The surface this binder covers runs along a lysine-rich helix, across the edge of a neighbouring strand and the loop after it, and onto a second helix near the C-terminus. It belongs to the NAD(P)H dehydrogenase (quinone) of Caminicella sporogenes, and the binder is a 123-residue nanobody.

Target sequence: MKIAIIYHSETGNTQKVANLIAKGVEKIEGVEAKCMSIDNVDKEFIEDAKAVFFGTPTYAGSYSWQMKKWLDTCKLKLAGKVGCVFATENYLGGGADNAELALLSELLVKGMFVYSVGSSEGKPYTHFGAVCIKDGDEDQKKRVEIFAERVAKNVKKLFNE

Starting nanobody: QVQLQESGGGLVQAGSSLRLACAATGSIFKIDEMGWYRQAPGKQRGMVAIIYSDGGTDYADSVKGRFTISRDNAKNTVYLQMNSLKPEDTATYYCHAFIATDPEYPGQTLLYWGQGTQVTVSS

The two are predicted to dock like this:
Amino acid sequence: MKIAIIYHSETGNTQKVANLIAKGVEKIEGVEAKCMSIDNVDKEFIEDAKAVFFGTPTYAGSYSWQMKKWLDTCKLKLAGKVGCVFATENYLGGGADNAELALLSELLVKGMFVYSVGSSEGKPYTHFGAVCIKDGDEDQKKRVEIFAERVAKNVKKLFNE
Amino acid sequence: QVQLQESGGGLVQAGSSLRLACAATGSIFKIDEMGWYRQAPGKQRGMVAIIYSDGGTDYADSVKGRFTISRDNAKNTVYLQMNSLKPEDTATYYCHAFIATDPEYPGQTLLYWGQGTQVTVSS
């Protein structure tokens, strides 16, 4: 089962969190993850993926204009896949939750089944998706990996994989 | 084809040192990240140390000040110097790396794991 991880990163923080997502989903047997910058995606891998994670820095309380441009110009069939988000911010209360909600709303319009596990599997809660302050402290990194692992487990069940 | 090969594990007494090595071989264009995870029996695999392409490092709180990660870019090799070893450090240590294999697509990386090397620290 393929899971794509697509991110926008200028300082490397969101890329490092994307790598944590990959580590988390590959804990599930039979899962193959691929990390991709929006500047250079593997279209064939995304088309074959059952789930796609989208990662963004928080710019002015929303997801980046570069991720927005990529999504607006994307010709790929995302409809019917599971859509998941993660975000980075520079400090506590930096707007990452709002960036995630804004990104999730676009995934819904594209016909994706959005999923975050939320509070459904106990602590740590992931609400809308994983958030890190910069590249994340140890607890934030663990939460990212748990979020990704739980998503992959439930996506595998959903597609009877 | 990319492979990660760990070495340097073994059985030692508490307070001893070990140095783990992990060499990446095969079709390698760029290594974005390398590091070490460990798994003790009955526990989940957890982060030990990560070294990034910019030379930045991260450590688990349980190993800070005792373990040092370093990288030899010419050999595509990461090292973990483990000092003042404790029985709680007993685990299988897994190397990992994020590697771009195609120079036309440098922003596309795959995660590779080593097979693991056993570290056992006796009292």
């Amino acid at each position: 089962m393929k899971i794509a991880i697509i991110y926008h990163s200028e300082t490397g923080n969101t890329q490092k969190v994307a790598n944590l997502i990959a580590k988390g989903v590959e804990k599930i047997e039979g899962v193959e993850a691929k990390c991709m910058s929006i500047d250079n995606v593997d279209k064939e891998f995304i088309e074959d993926a059952k789930a796609v994670f989208f990662g963004t820095p928080t710019y002015a309380g929303s997801y980046s204009w570069q991720m927005k441009k990529w999504l607006d110009t994307c010709k790929l069939k995302l409809a019917g896949k599971v859509g998941c988000v993660f975000a980075t911010e520079n400090y506590l209360g930096g707007g990452a939750d709002n960036a995630e909600l804004a990104l999730l709303s676009e995934l819904l319009v594209k016909g994706m089944f959005v999923y975050s596990v939320g509070s459904s599997e106990g602590k740590p809660y992931t609400h809308f998706g994983a958030v890190c302050i910069k590249d994340g402290d140890e607890d934030q990194k663990k939460r990212v990996e748990i979020f990704a692992e739980r998503v992959a487990k439930n996506v595998k069940k959903l597609f009877n994989e | 084809q990319v492979q990660l090969q760990e070495s340097g594990g073994g059985l030692v007494q508490a307070g001893s040192s070990l140095r783990l090595a992990c060499a990446a071989t095969g079709s390698i264009f760029k290594i974005d990240e390398m590091g070490w995870y460990r798994q003790a029996p009955g526990k989940q695999r957890g982060m030990v140390a990560i070294i990034y392409s910019d030379g930045g490092t991260d450590y688990a709180d349980s190993v800070k000040g005792r373990f040092t990660i370093s990288r030899d870019n010419a050999k595509n090799t990461v090292y973990l110097q483990m000092n003042s070893l404790k029985p709680e450090d007993t685990a299988t240590y897994y190397c990992h790396a994020f590697i771009a294999t195609d120079p036309e697509y440098p922003g596309q990386t795959l995660l590779y794991w080593g097979q693991g090397t056993q570290v056992t620290v006796s009292s």

Numbering is sequential along each chain, with no antibody scheme applied. Every structure and outcome here comes from computation, and none has been measured.

At the start, the binder's CDR1, CDR2 and part of CDR3 meet the target's first helix between Gln15 and Glu26. More of CDR3 pairs with the target strand at Cys35 and Ser37, while the framework reaches target Glu138 and Glu145. Each step makes one mutation in the template, meaning the best design so far.

## Step 1: Y105Q

What does Y105Q do to the binder's affinity for the target?

Prediction: It lowers it sharply, so the template keeps Tyr105.

This CDR3 tyrosine rests against Asn40 in the target's loop. Glutamine is polar and flexible, with no flat ring to offer, and the variant has no reliable bound position. Lost ring packing is a plausible cause.

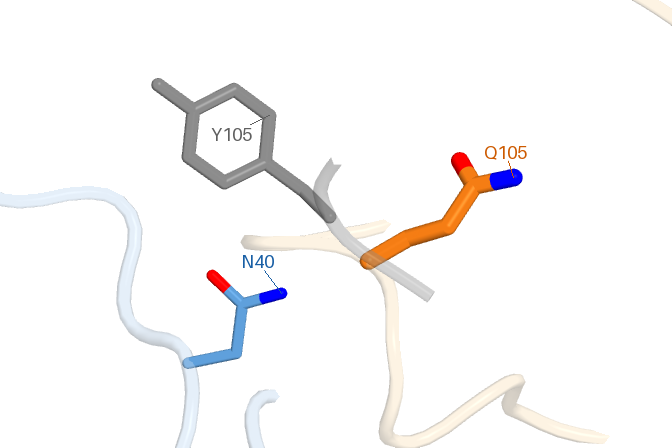
Y105Q beside target Asn40, with the old side chain in gray, the new one in orange and the target in blue. Dashes in these pictures mark polar contacts in a single prediction; only those that persist from model to model count as bonds in the text.

## Step 2: D54A

Hypothetically, would D54A make this binder worse or better at binding the target?

Prediction: Much worse, and the mutation is dropped.

Asp54 in CDR2 only grazes target Lys16, yet the alanine variant cannot be placed on the target with confidence. So slight a contact does not explain so large a loss.

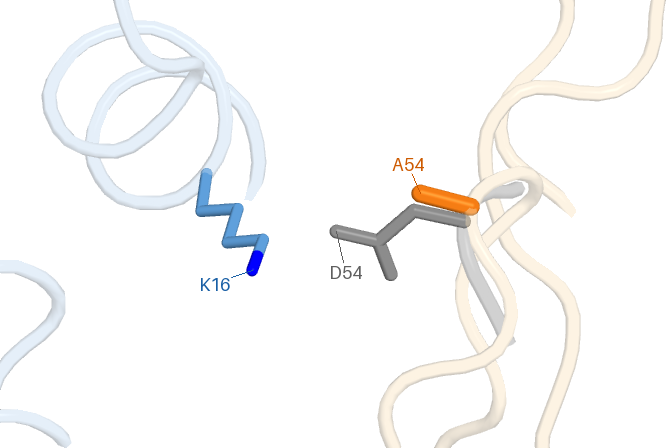
D54A near target Lys16, with the variant laid onto the template's pose.

## Step 3: T109I

Does binding get worse or better with T109I?

Prediction: Far worse, most likely. Thr109 stays.

In CDR3, Thr109 makes a backbone-to-backbone hydrogen bond with target Cys35. Isoleucine could in principle make the same bond, but no convincing complex emerges. Its extra bulk or missing hydroxyl may keep the loop from settling against the strand.

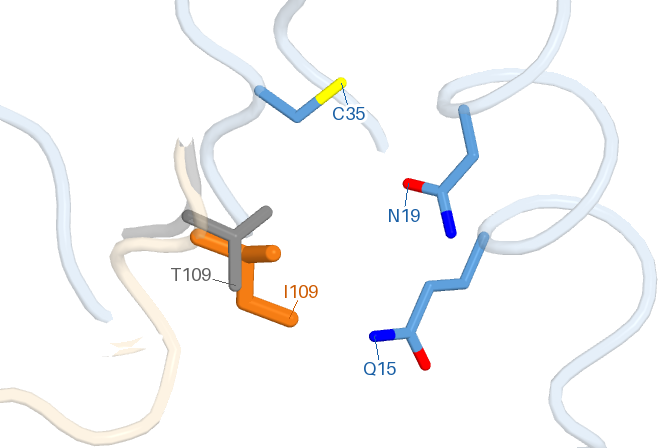
T109I with target Gln15, Asn19 and Cys35.

## Step 4: F98Y

Does F98Y affect how the binder binds?

Prediction: It seems to, with binding greatly weakened. The template is unchanged.

Phe98 in CDR3 lies against Asn19, Ala22 and Lys23 of the target helix. Tyrosine adds only a hydroxyl, yet the binder's placement becomes uncertain, which suggests that this site has little tolerance for a longer ring with a polar tip.

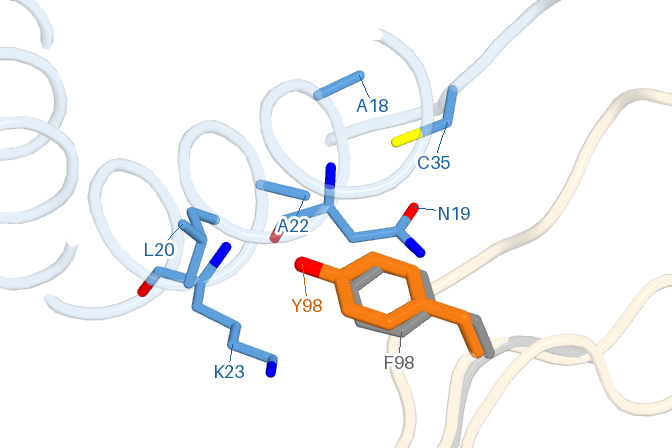
F98Y laid onto the template's pose, among target residues including Asn19, Ala22 and Lys23.

## Step 5: D32T

Does D32T help, hurt or make no difference?

Prediction: It helps a great deal, and this variant becomes the template.

Asp32 in CDR1 hydrogen-bonds to target Gln15 and Asn19, whereas threonine only brushes them. Elsewhere, binder Tyr37 gains a hydrogen bond to target Lys23, and binder Gln108 settles against target Asn40. Pulling a carboxylate away from water is costly, and the aspartate's bonds may not have repaid that cost.

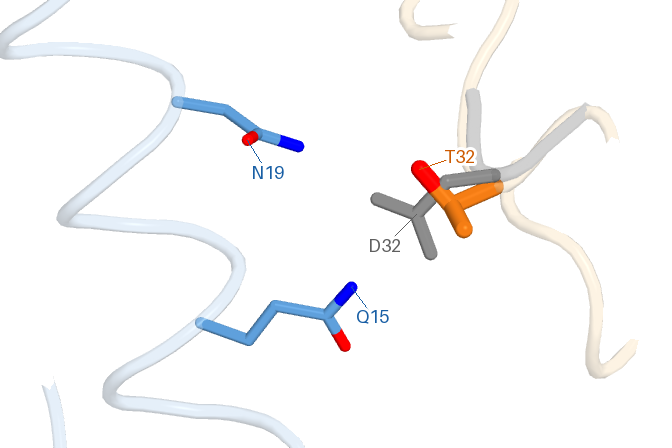
D32T beside target Gln15 and Asn19.

## Step 6: Y52E

What's the verdict on Y52E?

Prediction: Unfavourable, with much weaker binding. Tyr52 is kept.

Tyr52 in CDR2 leans on target Lys16. Glutamate also touches that lysine but forms no salt bridge, and binder Asp58 loses its packing against target Lys141. A broad ring probably covers the lysine's hydrocarbon stem better than an acid can.

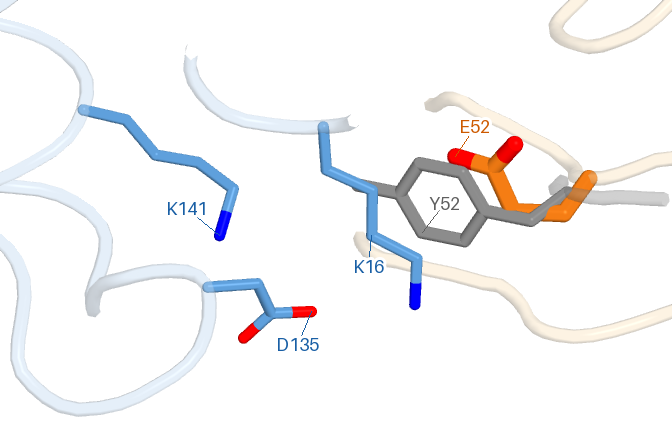
Y52E with target Lys16, Asp135 and Lys141.

## Step 7: L111D

What does L111D do to affinity?

Prediction: It lowers it steeply, so Leu111 remains.

This CDR3 leucine nestles against target Lys23 and Glu26. With aspartate, no dependable binding arrangement is found. The mutation removes a nonpolar surface and would put a negative charge near Glu26, and either could be responsible.

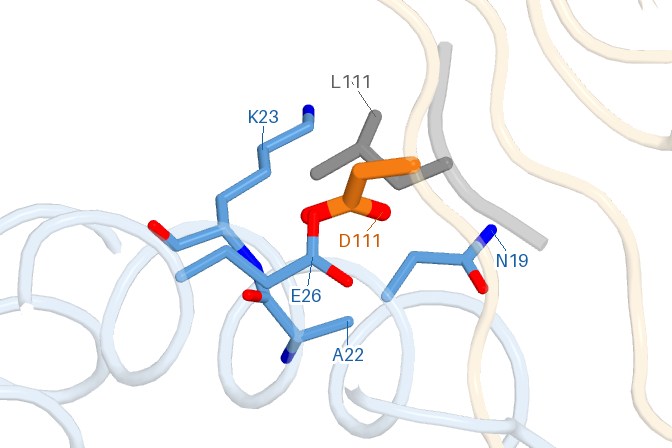
L111D laid onto the template's pose, with target Asn19, Ala22, Lys23 and Glu26.

## Step 8: Y52D

Would Y52D make this a worse binder or a better one?

Prediction: A far worse one, and it is not carried forward.

Aspartate keeps the tyrosine's contact with target Lys16 and adds a salt bridge to it. That looks attractive, but surface salt bridges compete with water and often contribute little. Here the charge pair apparently cannot replace the ring.

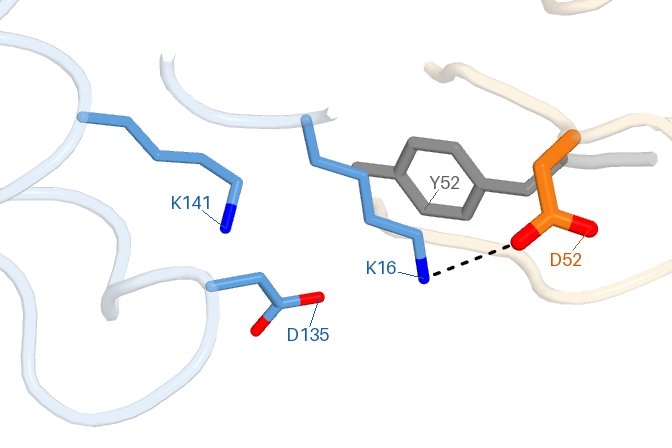
Y52D with target Lys16, Asp135 and Lys141.

## Step 9: G107R

Is binding worse or better with the G107R variant?

Prediction: Most likely neither. The template keeps Gly107.

Arginine preserves this CDR3 position's backbone hydrogen bond to target Ser37. It adds packing against target Ser37, Asp39 and Asn40, a salt bridge with Asp39 and a backbone hydrogen bond to Asn40. Next door, however, binder Gln108 loses its hydrogen bond and packing with target Lys34, so the gains and losses may cancel.

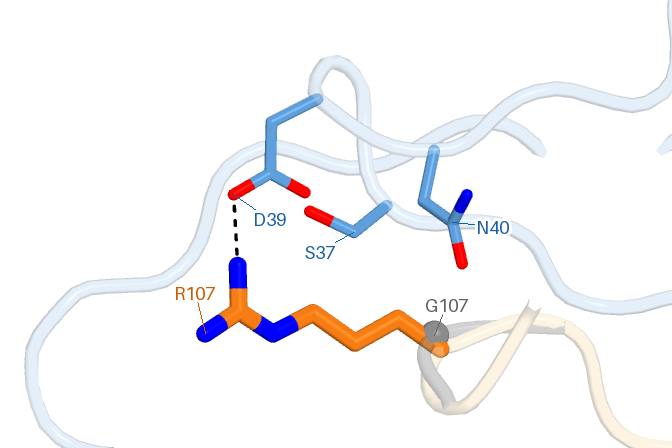
G107R with target Ser37, Asp39 and Asn40.

## Step 10: T32H

Does T32H change how well the binder holds the target?

Prediction: It seems to, and binding weakens. Thr32 stays.

Histidine makes a hydrogen bond to target Gln15, where threonine has only light contact with Gln15 and Asn19. As with aspartate, a direct bond does not bring a better result. Position 32 may simply suit a compact, uncharged side chain.

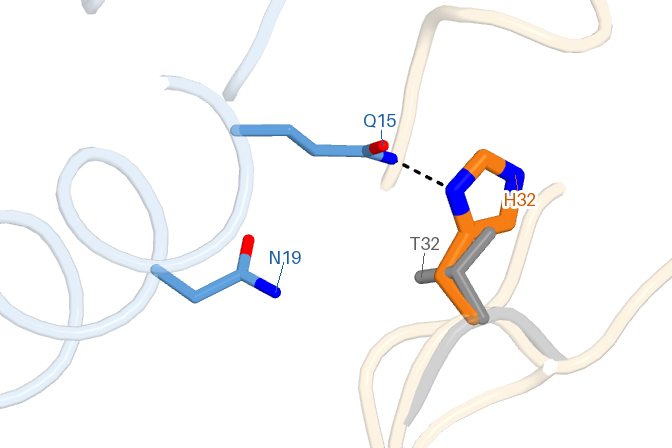
T32H beside target Gln15 and Asn19.

## Step 11: E104R

How does E104R rate: helpful, harmful or neutral?

Prediction: Helpful. Arg104 joins Thr32 in the template.

Both glutamate and arginine merely skim target Asn40 from this CDR3 position, so direct contacts do not explain the gain. One possibility is longer-range electrostatics, since the target's loop carries Asp39 and Asp42 and may prefer a positive neighbour.

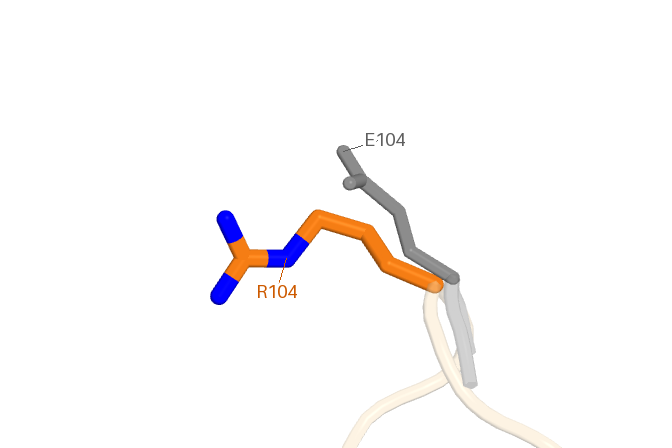
E104R, with no target residue close enough to be drawn.

## Step 12: Y52E

What's the verdict on Y52E with Arg104 in place?

Prediction: Unfavourable, with weaker binding. The tyrosine is retained.

Glutamate again takes over the contact with target Lys16 without forming a salt bridge. Framework residue Asp61 gains packing against target Glu138, but that does not appear to compensate for the missing ring.

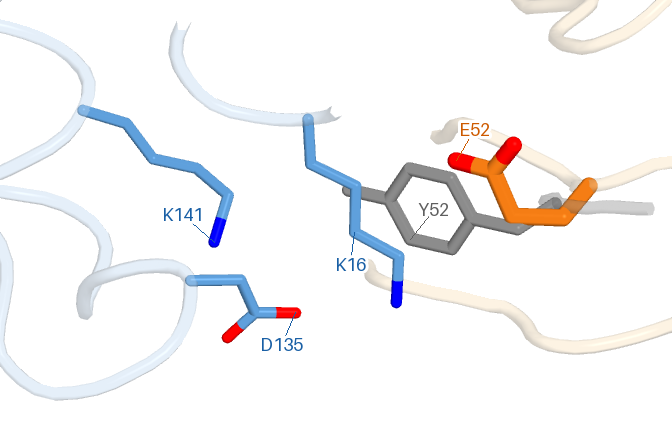
Y52E shown with target Lys16, Asp135 and Lys141.

## Step 13: F98Y

What does F98Y do to the current template's affinity?

Prediction: It lowers it greatly, and Phe98 stays.

This time the complex can be examined. Tyrosine keeps the packing against target Asn19, Ala22 and Lys23 and adds a hydrogen bond to the backbone of Asn19. Burying or accommodating the hydroxyl probably costs more than that bond returns.

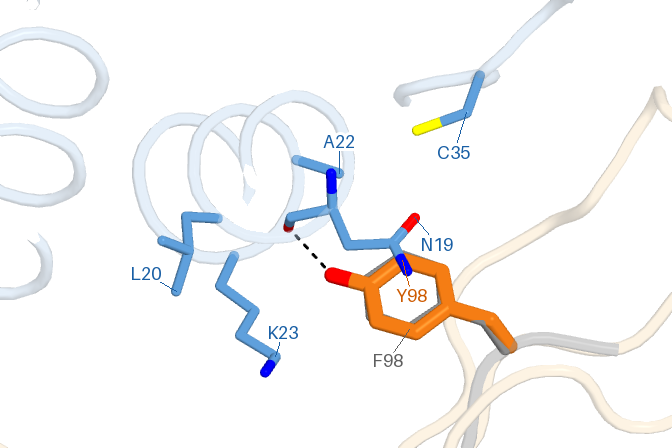
F98Y among target Asn19, Leu20, Ala22, Lys23 and Cys35.

## Step 14: Y52L

Would Y52L leave the binder worse or better at binding?

Prediction: Much worse, so the template is unchanged.

Leucine scarcely reaches target Lys16, which the tyrosine lies against. The binder also loses hydrogen bonds from Tyr37 to target Lys23 and from Gly107 to target Ser37, along with Asp58's packing against target Lys141. Binder Asp61 and Leu111 gain contacts with target Glu138 and Ala22, respectively. Hydrophobicity alone seems insufficient at position 52, where the ring's reach and shape may steady the wider interface.

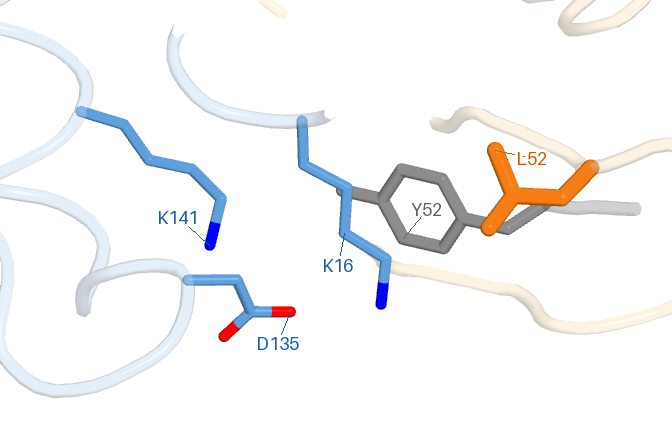
Y52L with target Lys16, Asp135 and Lys141.

## Step 15: D54L

Does binding get worse or better with D54L?

Prediction: Most likely neither, and the template keeps Asp54.

Leucine gives up the faint contact with target Lys16 and finds no lasting partner, while binder Asp61 gains packing against target Glu138. The acid therefore looks dispensable in this template. Alanine's poor showing on the starting design remains unexplained.

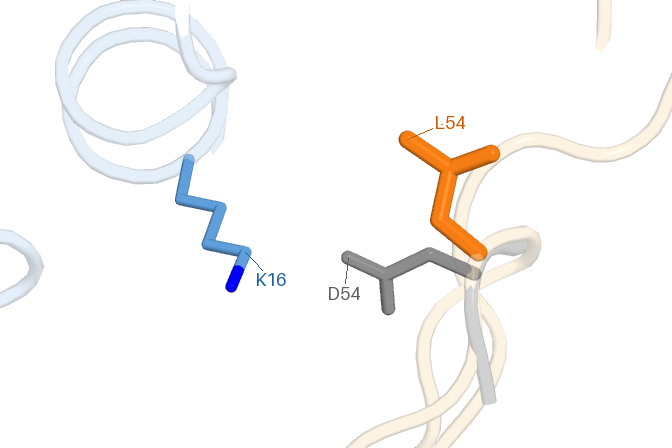
D54L near target Lys16.

## Step 16: E33D

Does E33D have any effect on binding?

Prediction: It seems to weaken it severely. Glu33 is kept.

Glu33 in CDR1 hydrogen-bonds to target Asn19 and forms a salt bridge with target Lys23. Aspartate, one carbon shorter, holds no steady contact, and the binder shifts. Binder Tyr37 and His96 lose their hydrogen bonds to Lys23, and binder Asp58 loses its packing against target Lys141. The charge appears useful only with enough reach.

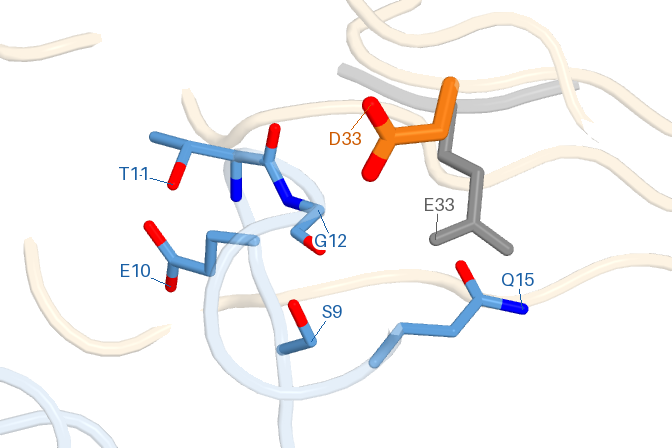
E33D with the old binder laid onto the new pose, near target Ser9, Glu10, Thr11, Gly12 and Gln15.

## Step 17: Q108K

Is Q108K a help, a hindrance or neutral?

Prediction: A hindrance, so Gln108 remains.

In the template, this CDR3 glutamine hydrogen-bonds to target Asn40 and to the backbone of Asn40 and Val41, while resting against target Asp42. Lysine trades those bonds for a salt bridge with Asp42 and packing against target Lys34 and Met36. Binder Glu33, Arg104 and Tyr105 gain contacts too, but the lost bonds and the like charge of Lys34 may outweigh all this.

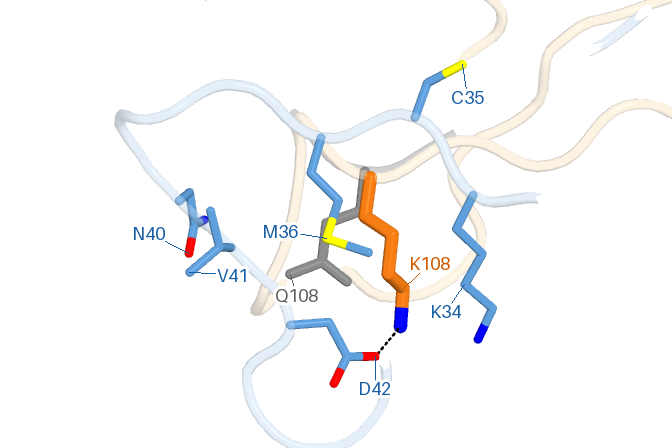
Q108K among target residues including Lys34, Met36, Asn40, Val41 and Asp42.

## Step 18: E33L

What's the verdict on E33L?

Prediction: Strongly unfavourable for binding, and the mutation is dropped.

Leucine can make neither glutamate's hydrogen bond to target Asn19 nor its salt bridge with target Lys23, and the variant finds no credible seat on the target. Together with E33D, this suggests that position 33 needs both charge and length.

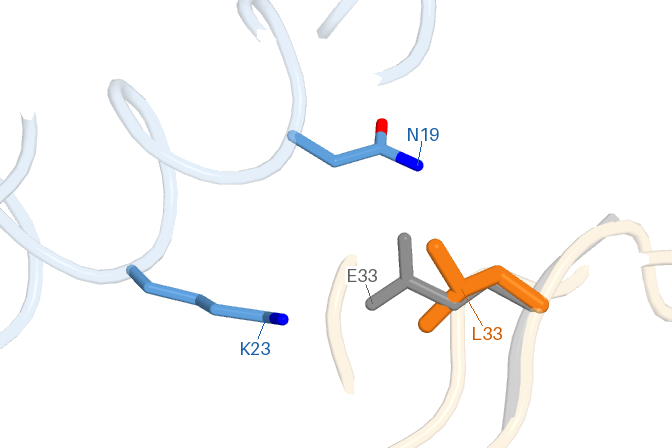
E33L laid onto the template's pose, beside target Asn19 and Lys23.

## The resulting design

The best design carries D32T and E104R. It is predicted to bind far better than the starting nanobody, and its interface is modelled with confidence.

Final sequence: QVQLQESGGGLVQAGSSLRLACAATGSIFKITEMGWYRQAPGKQRGMVAIIYSDGGTDYADSVKGRFTISRDNAKNTVYLQMNSLKPEDTATYYCHAFIATDPRYPGQTLLYWGQGTQVTVSS

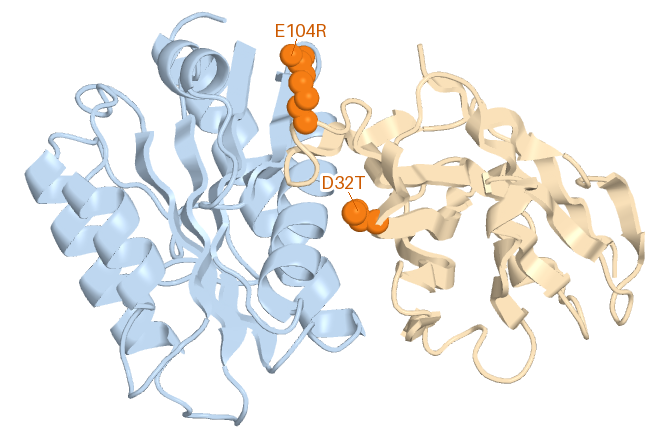
The final complex, with the target in pale blue, the binder in pale orange and the D32T and E104R side chains as orange spheres.

## What this target wants

The predictions favour a binder built around the target's first helix, especially Lys23. Binder Glu33 supplies an acid long enough to reach that lysine, Tyr37 and His96 hydrogen-bond to it, and Phe98 and Leu111 provide nonpolar packing. Against target Lys16, they favour the ring of binder Tyr52 over either acid or leucine.

Along the target's strand and loop, they favour keeping CDR3's backbone pairing, with threonine at binder position 109 and either glycine or arginine at 107. Binder Gln108 supplies hydrogen bonds to the loop and Tyr105 an aromatic face. Binder Tyr37, Asp58 and Asp61 meet the second helix, though no step tests them.

The predicted gains come from binder positions that hardly touch the target: a small, neutral threonine at 32 and arginine in place of glutamate at 104. The predictions argue against shortening Glu33 or making it nonpolar, adding a hydroxyl to Phe98, putting an acid at 111, or giving up a well-fitted side chain for the sake of a new salt bridge.